Scientist: The target is the bacterial hydrogenase formation protein HypC: MCLGIPGKVVETYREHDVLMGKVSFAGVARRVCLEHVPDARPGDYVLVHVGFALSRIDEDEARRVFEFLEQMDQLGELEDGAPRAGERPPPTAPAP

The starting design is a 72-residue minibinder: PSERELRRRAERALRIFRAGSPEMHYDFNQMIRELRKDPSPDAELLASALINIMEYGEITARILEKLRRGLQ

The predicted pose of the binder on its target:
Amino acid sequence: MCLGIPGKVVETYREHDVLMGKVSFAGVARRVCLEHVPDARPGDYVLVHVGFALSRIDEDEARRVFEFLEQMDQLGELEDGAPRAGERPPPTAPAP
Amino acid sequence: PSERELRRRAERALRIFRAGSPEMHYDFNQMIRELRKDPSPDAELLASALINIMEYGEITARILEKLRRGLQ
Repeated sequence: MCLGIPGKVVETYREHDVLMGKVSFAGVARRVCLEHVPDARPGDYVLVHVGFALSRIDEDEARRVFEFLEQMDQLGELEDGAPRAGERPPPTAPAP
Repeated sequence: PSERELRRRAERALRIFRAGSPEMHYDFNQMIRELRKDPSPDAELLASALINIMEYGEITARILEKLRRGLQ
């Protein structure tokens, strides 16, 4: 079971009849499949795992998840600088 | 890769999933490696779908079927 990374939906569209979205992660947009959350709208937040949105969340929940991810990163720095396996979602790298 | 090639790979993936093959994870990982050698937005979406099927099964397989139908 993986924790999703929160992102903000910028726009939605269909490609090959699949519901897709441009989802912003720290200001960098990525293509994300929205078929699990077909009611997502621009401005909504979603939790994303490996290019798929798993659920829609509100802004307060998105902030709490983001703060949790930051705390996990800070805790890893304090202990030995290595991230802990299994519970930390992978970061989404931007692409040009 | 062409849309027809990606459609054929999606069809193969669905057959493997539906057959309940005990080798599904090996086959999907090979397909993911092949897709990553010739990347495109559609290939990336297909690779992501394969990964998510291994974790979430039938729920994501329905989305792969929709992608297969849309690839021309």

How does it sit?

Colleague: All structures and binding changes here are computed predictions, not laboratory measurements. The binder mainly uses helices 3 and 4. Its Leu45, Ser48, Ala49, Asn52, Thr60 and Ile63 gather around target Phe52, while its Asp42 and the end of helix 4 meet the target loop carrying His16.

Scientist: What does the first trial, S48N in helix 3, do?

Colleague: It makes a better predicted binder, which becomes the incumbent, the design that subsequent mutations build on. Serine and asparagine both rest against target Val50 and Phe52. The slightly longer amide may fit there more closely, though the unchanged partners leave that uncertain.

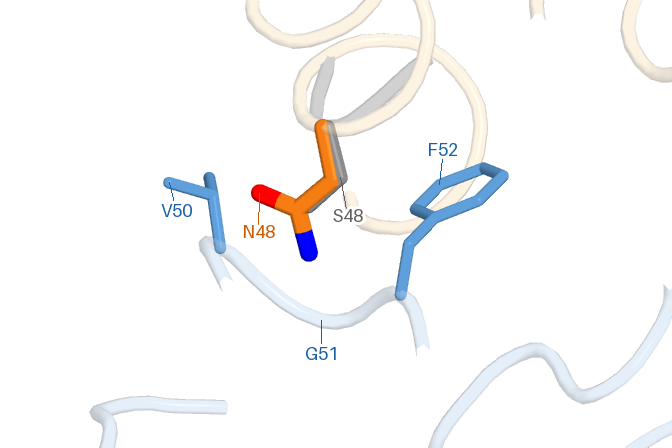
S48N beside target Val50, Gly51 and Phe52, with the old side chain gray, the new one orange and target residues blue. The close-ups each come from a single predicted structure, whose polar contacts are dashed; only those that persist from model to model count as bonds in the text.

Scientist: And L67F, in helix 4?

Colleague: The result is a far better predicted binder and is carried forward. Phenylalanine lies against target His16 and Val18, as leucine does. Its broad, flat ring plausibly covers that patch more fully, even though binder Ile63 loses touch with target Cys33.

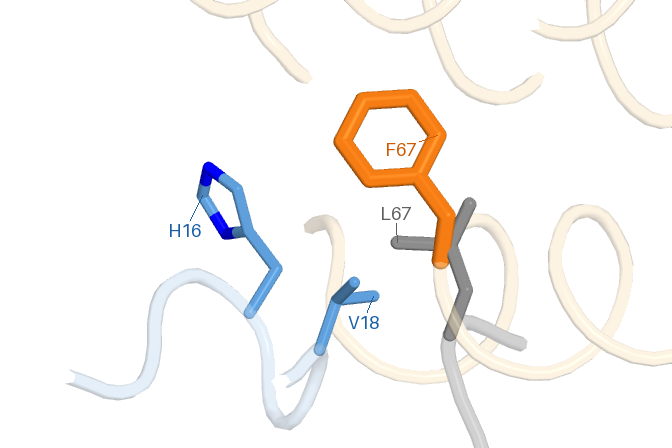
L67F with target His16 and Val18.

Scientist: What about K66N, next door?

Colleague: That variant is a far poorer predicted binder, so lysine stays. Although near the like charge of target Arg14, lysine forms a salt bridge with target Glu35 and a hydrogen bond to the backbone of target Asp17. The asparagine variant cannot be placed reliably, so the loss cannot be pinned on either bond.

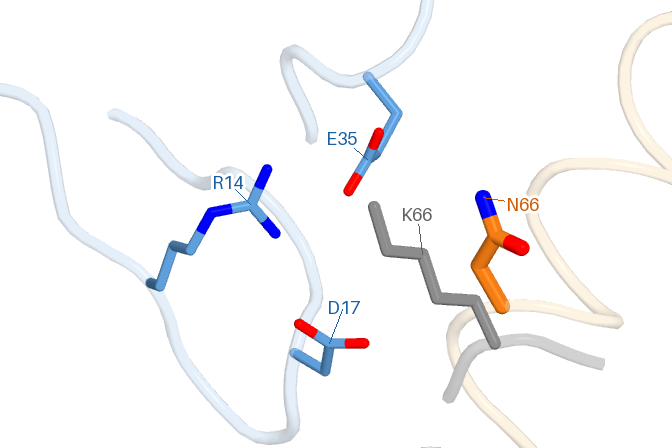
K66N with target Arg14, Asp17 and Glu35.

Scientist: How does Y56Q in helix 3 fare?

Colleague: It gives a much poorer predicted binder and is dropped. Tyrosine leans on target His49 and Leu54, whereas glutamine only grazes target His36 and Leu54. The ring probably supplies a packing surface that a flexible polar chain cannot replace.

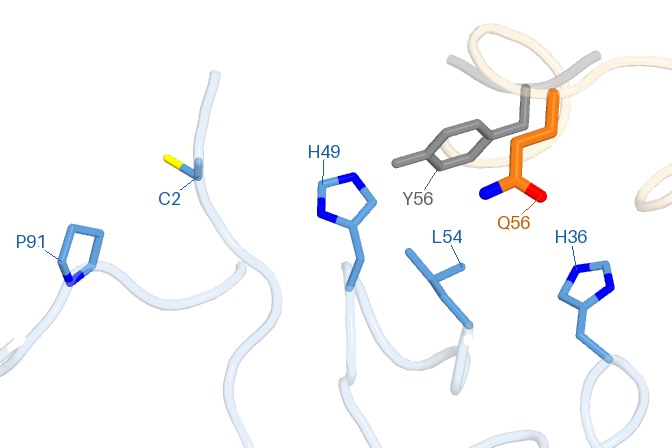
Y56Q among target residues including His36, His49 and Leu54.

Scientist: What happens with G70S, at the end of helix 4?

Colleague: This too is a far poorer predicted binder, and glycine remains. Glycine's backbone hydrogen-bonds to target His16. Serine instead presses against that histidine and bonds to its backbone, while binder Asp42 loses its packing there. Even a small side chain may disturb how the histidine is held.

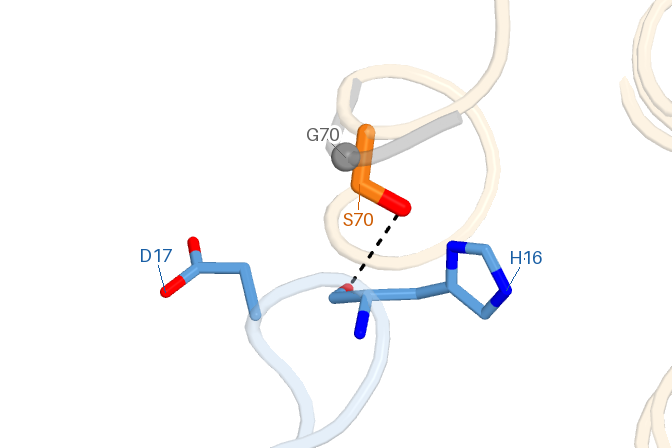
G70S with target His16 and Asp17.

Scientist: And I59P, early in the same helix?

Colleague: A better predicted binder results, and it becomes the incumbent. Isoleucine rests on target His36, which proline hardly reaches, so the contacts do not explain the gain. Proline is often tolerated in a helix's first turn and might steady the backbone here.

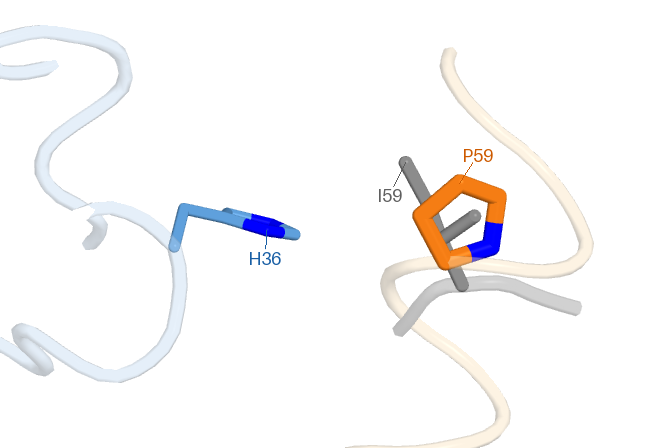
I59P beside target His36.

Scientist: What does P41L do in helix 3?

Colleague: It leaves a far poorer predicted binder and is set aside. Proline sits against target Arg31, while the leucine variant has no dependable placement. Proline's rigid ring may help shape the start of this helix.

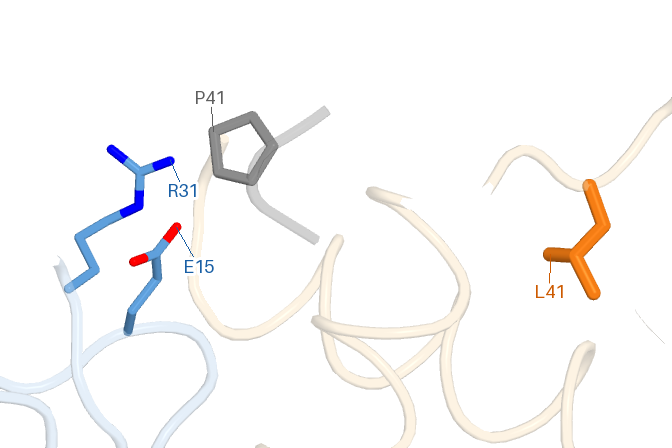
P41L laid onto the earlier design's pose, with target Glu15 and Arg31.

Scientist: How about E44D, a turn further along?

Colleague: Predicted binding is about the same, and the incumbent stands. Glutamate makes a salt bridge with target Arg31, whereas the shorter aspartate merely brushes target Ala95 and Pro96. The bridge therefore seems dispensable.

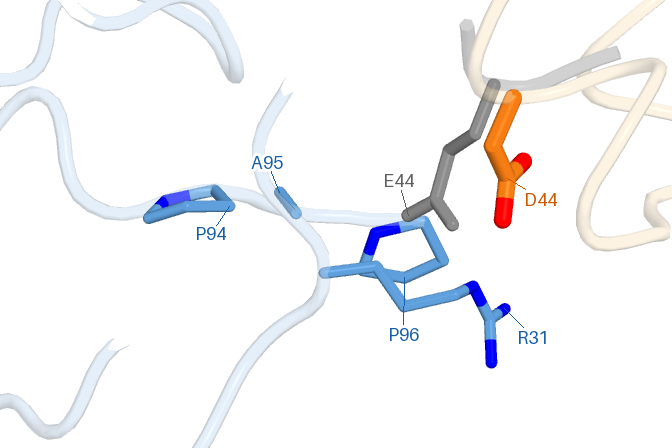
E44D with target Arg31, Pro94, Ala95 and Pro96.

Scientist: And the trial of N29D, in helix 2?

Colleague: It yields a comparable predicted binder and is not kept. Neither residue has a lasting contact with the target, which is probably why the added charge matters little.

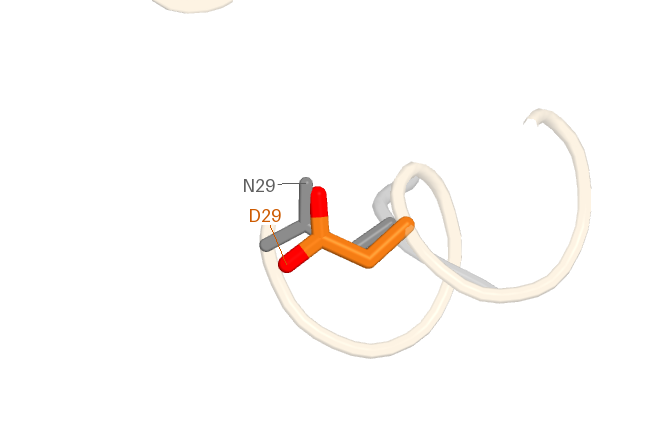
N29D, with no target residue close enough to draw.

Scientist: What comes of N52W in helix 3?

Colleague: The variant is a much poorer predicted binder, so asparagine stays. Asparagine hydrogen-bonds to the backbone of target Val50 and touches target Phe52. Tryptophan spreads across the target's His36, His49, Val50, Phe52 and Leu54, bonding to the His49 backbone instead, while binder Glu55 loses its packing against that histidine. The bulk apparently gains surface at the expense of a well-fitted polar arrangement.

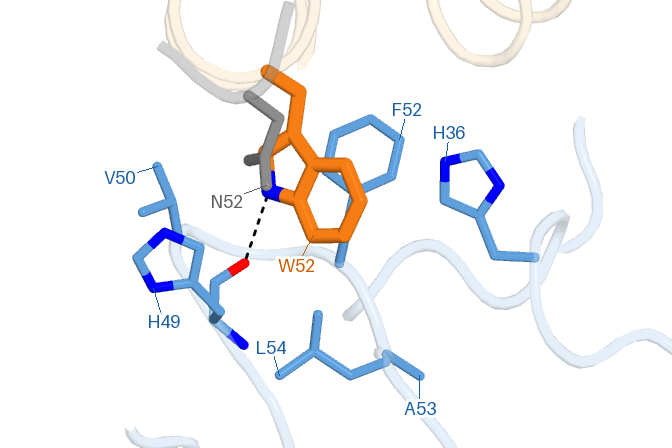
N52W among target residues including His36, His49, Val50, Phe52 and Leu54.

Scientist: Back in helix 4, what about K66I?

Colleague: As a predicted binder it is roughly level with the incumbent, which keeps lysine. Isoleucine gives up the salt bridge and hydrogen bond but nestles against target Asp17 and Val18. Those bonds thus look replaceable. Lysine and isoleucine may both offer a hydrocarbon surface that asparagine lacks.

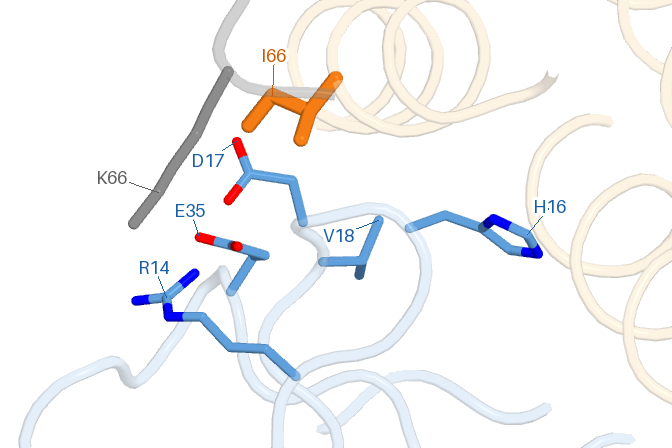
K66I with target Arg14, His16, Asp17, Val18 and Glu35.

Scientist: How does N48T in helix 3 compare?

Colleague: It is a far poorer predicted binder and is discarded. Threonine meets target Val50 and Phe52 just as asparagine does, so the contacts offer no explanation. The amide's particular shape may matter.

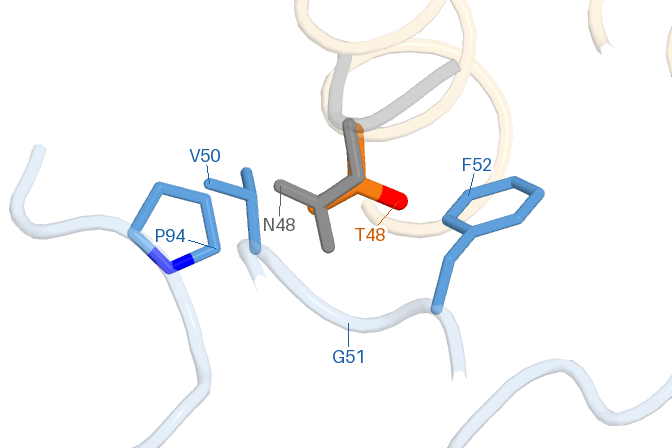
N48T with target Val50, Gly51, Phe52 and Pro94.

Scientist: And N48I?

Colleague: Again the design is a much poorer predicted binder, and asparagine stays. Where asparagine lies against target Val50 and Phe52, isoleucine gives no trustworthy arrangement to inspect. Hydrophobic neighbors seem insufficient reason to make this position hydrophobic.

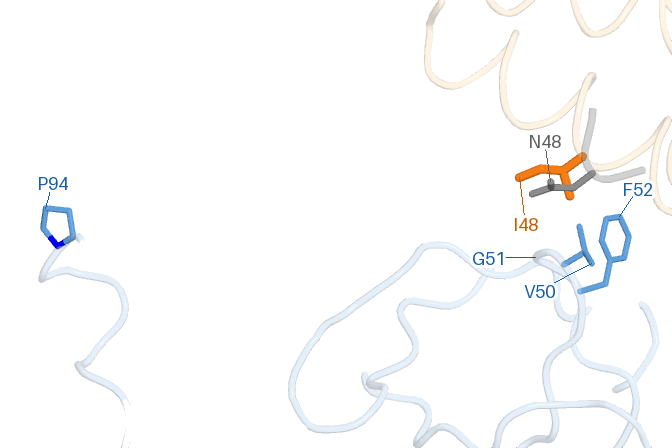
N48I with target Val50, Gly51, Phe52 and Pro94.

Scientist: What does the adjacent mutation A49W do?

Colleague: It produces a far poorer predicted binder and is not adopted. Alanine sits against target Phe52. Tryptophan also reaches target Val18, but binder Leu45 and Asn48 come away from target Phe52, and binder Pro41 from target Arg31. The large ring probably wedges the helix off the surface.

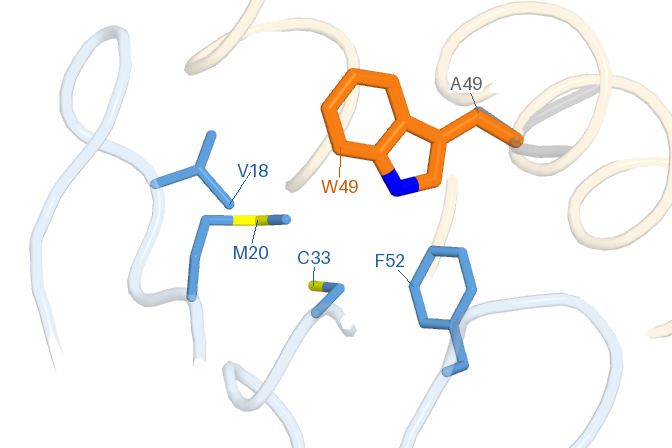
A49W with the old binder laid onto the new pose, showing target Val18, Met20, Cys33 and Phe52.

Scientist: And A49Q at the same site?

Colleague: Glutamine also makes a far poorer predicted binder, so alanine remains. It keeps alanine's contact with target Phe52, but binder Leu45 and Asn48 again lose theirs. Both trials suggest there is room only for a small side chain.

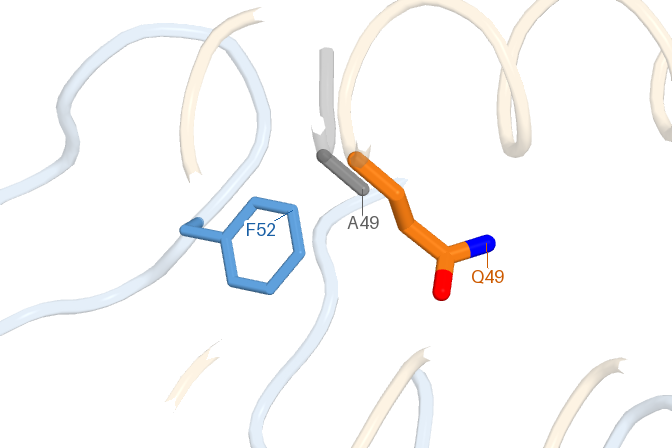
A49Q beside target Phe52.

Scientist: What about N48L?

Colleague: The incumbent holds, as this is a much poorer predicted binder. Leucine retains asparagine's contact with target Val50 but not with target Phe52. Binder Ile63 gains target Cys33 while binder Pro41 loses target Arg31, hinting at a shifted fit. Leucine resembles asparagine in size, so the amide's flatness or polarity may be what suits this site.

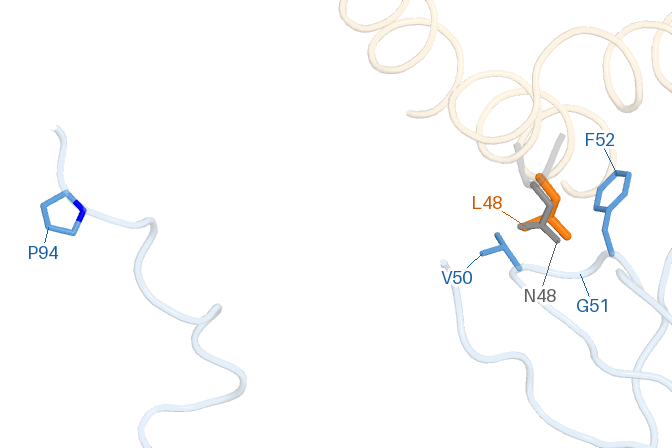
N48L with target Val50, Gly51, Phe52 and Pro94.

Scientist: How does E3D in helix 1 turn out?

Colleague: It is an essentially equivalent predicted binder, and glutamate stays. Both acids only skim target His16, so shortening the chain probably has little to disturb.

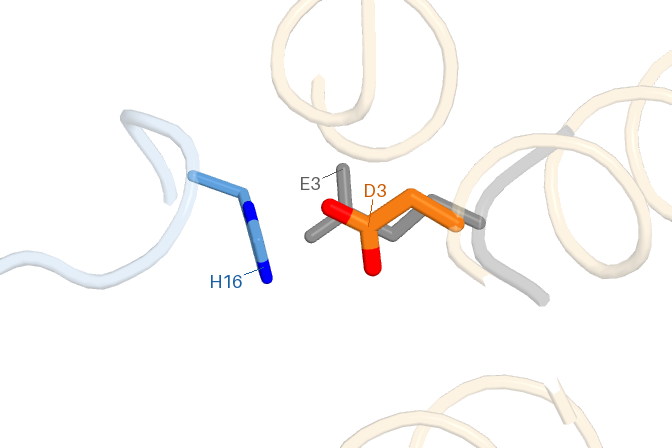
E3D beside target His16.

Scientist: Which design ranks best overall?

Colleague: The one carrying S48N, L67F and I59P, a far better predicted binder than the start, with a confidently modelled interface: PSERELRRRAERALRIFRAGSPEMHYDFNQMIRELRKDPSPDAELLANALINIMEYGEPTARILEKFRRGLQ

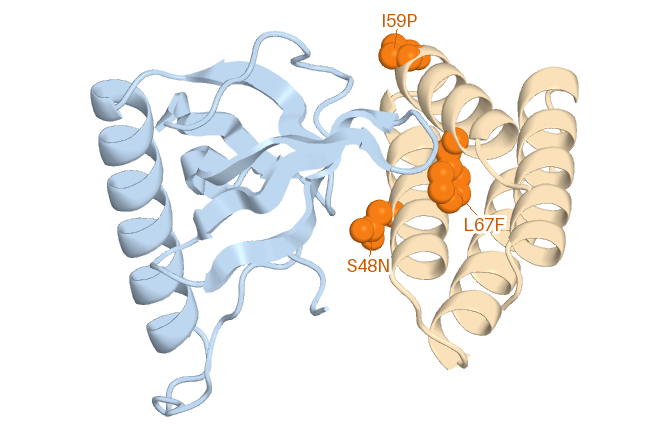
The final complex, with the target pale blue, the binder pale orange and side chains that differ from the start as orange spheres.

Scientist: So what does this target want from a binder?

Colleague: The predictions favor a close fit around two patches. At target Val50 and Phe52, they favor the binder's amides Asn48 and Asn52 and a small Ala49, supported by its Leu45, Ile51, Thr60 and Ile63. At target His16 and Val18, they favor an aromatic binder Phe67, with binder Asp42 and Gly70 hydrogen-bonding to the histidine. Elsewhere on the binder, they prefer the ring of Tyr56 and prolines at 41 and 59, and accept lysine or isoleucine at 66, though not asparagine.

They disfavor bulk at binder positions 49 and 52, serine at 70, and threonine, isoleucine or leucine at 48. Individual salt bridges appear to matter less than side chains that fit without displacing their neighbors.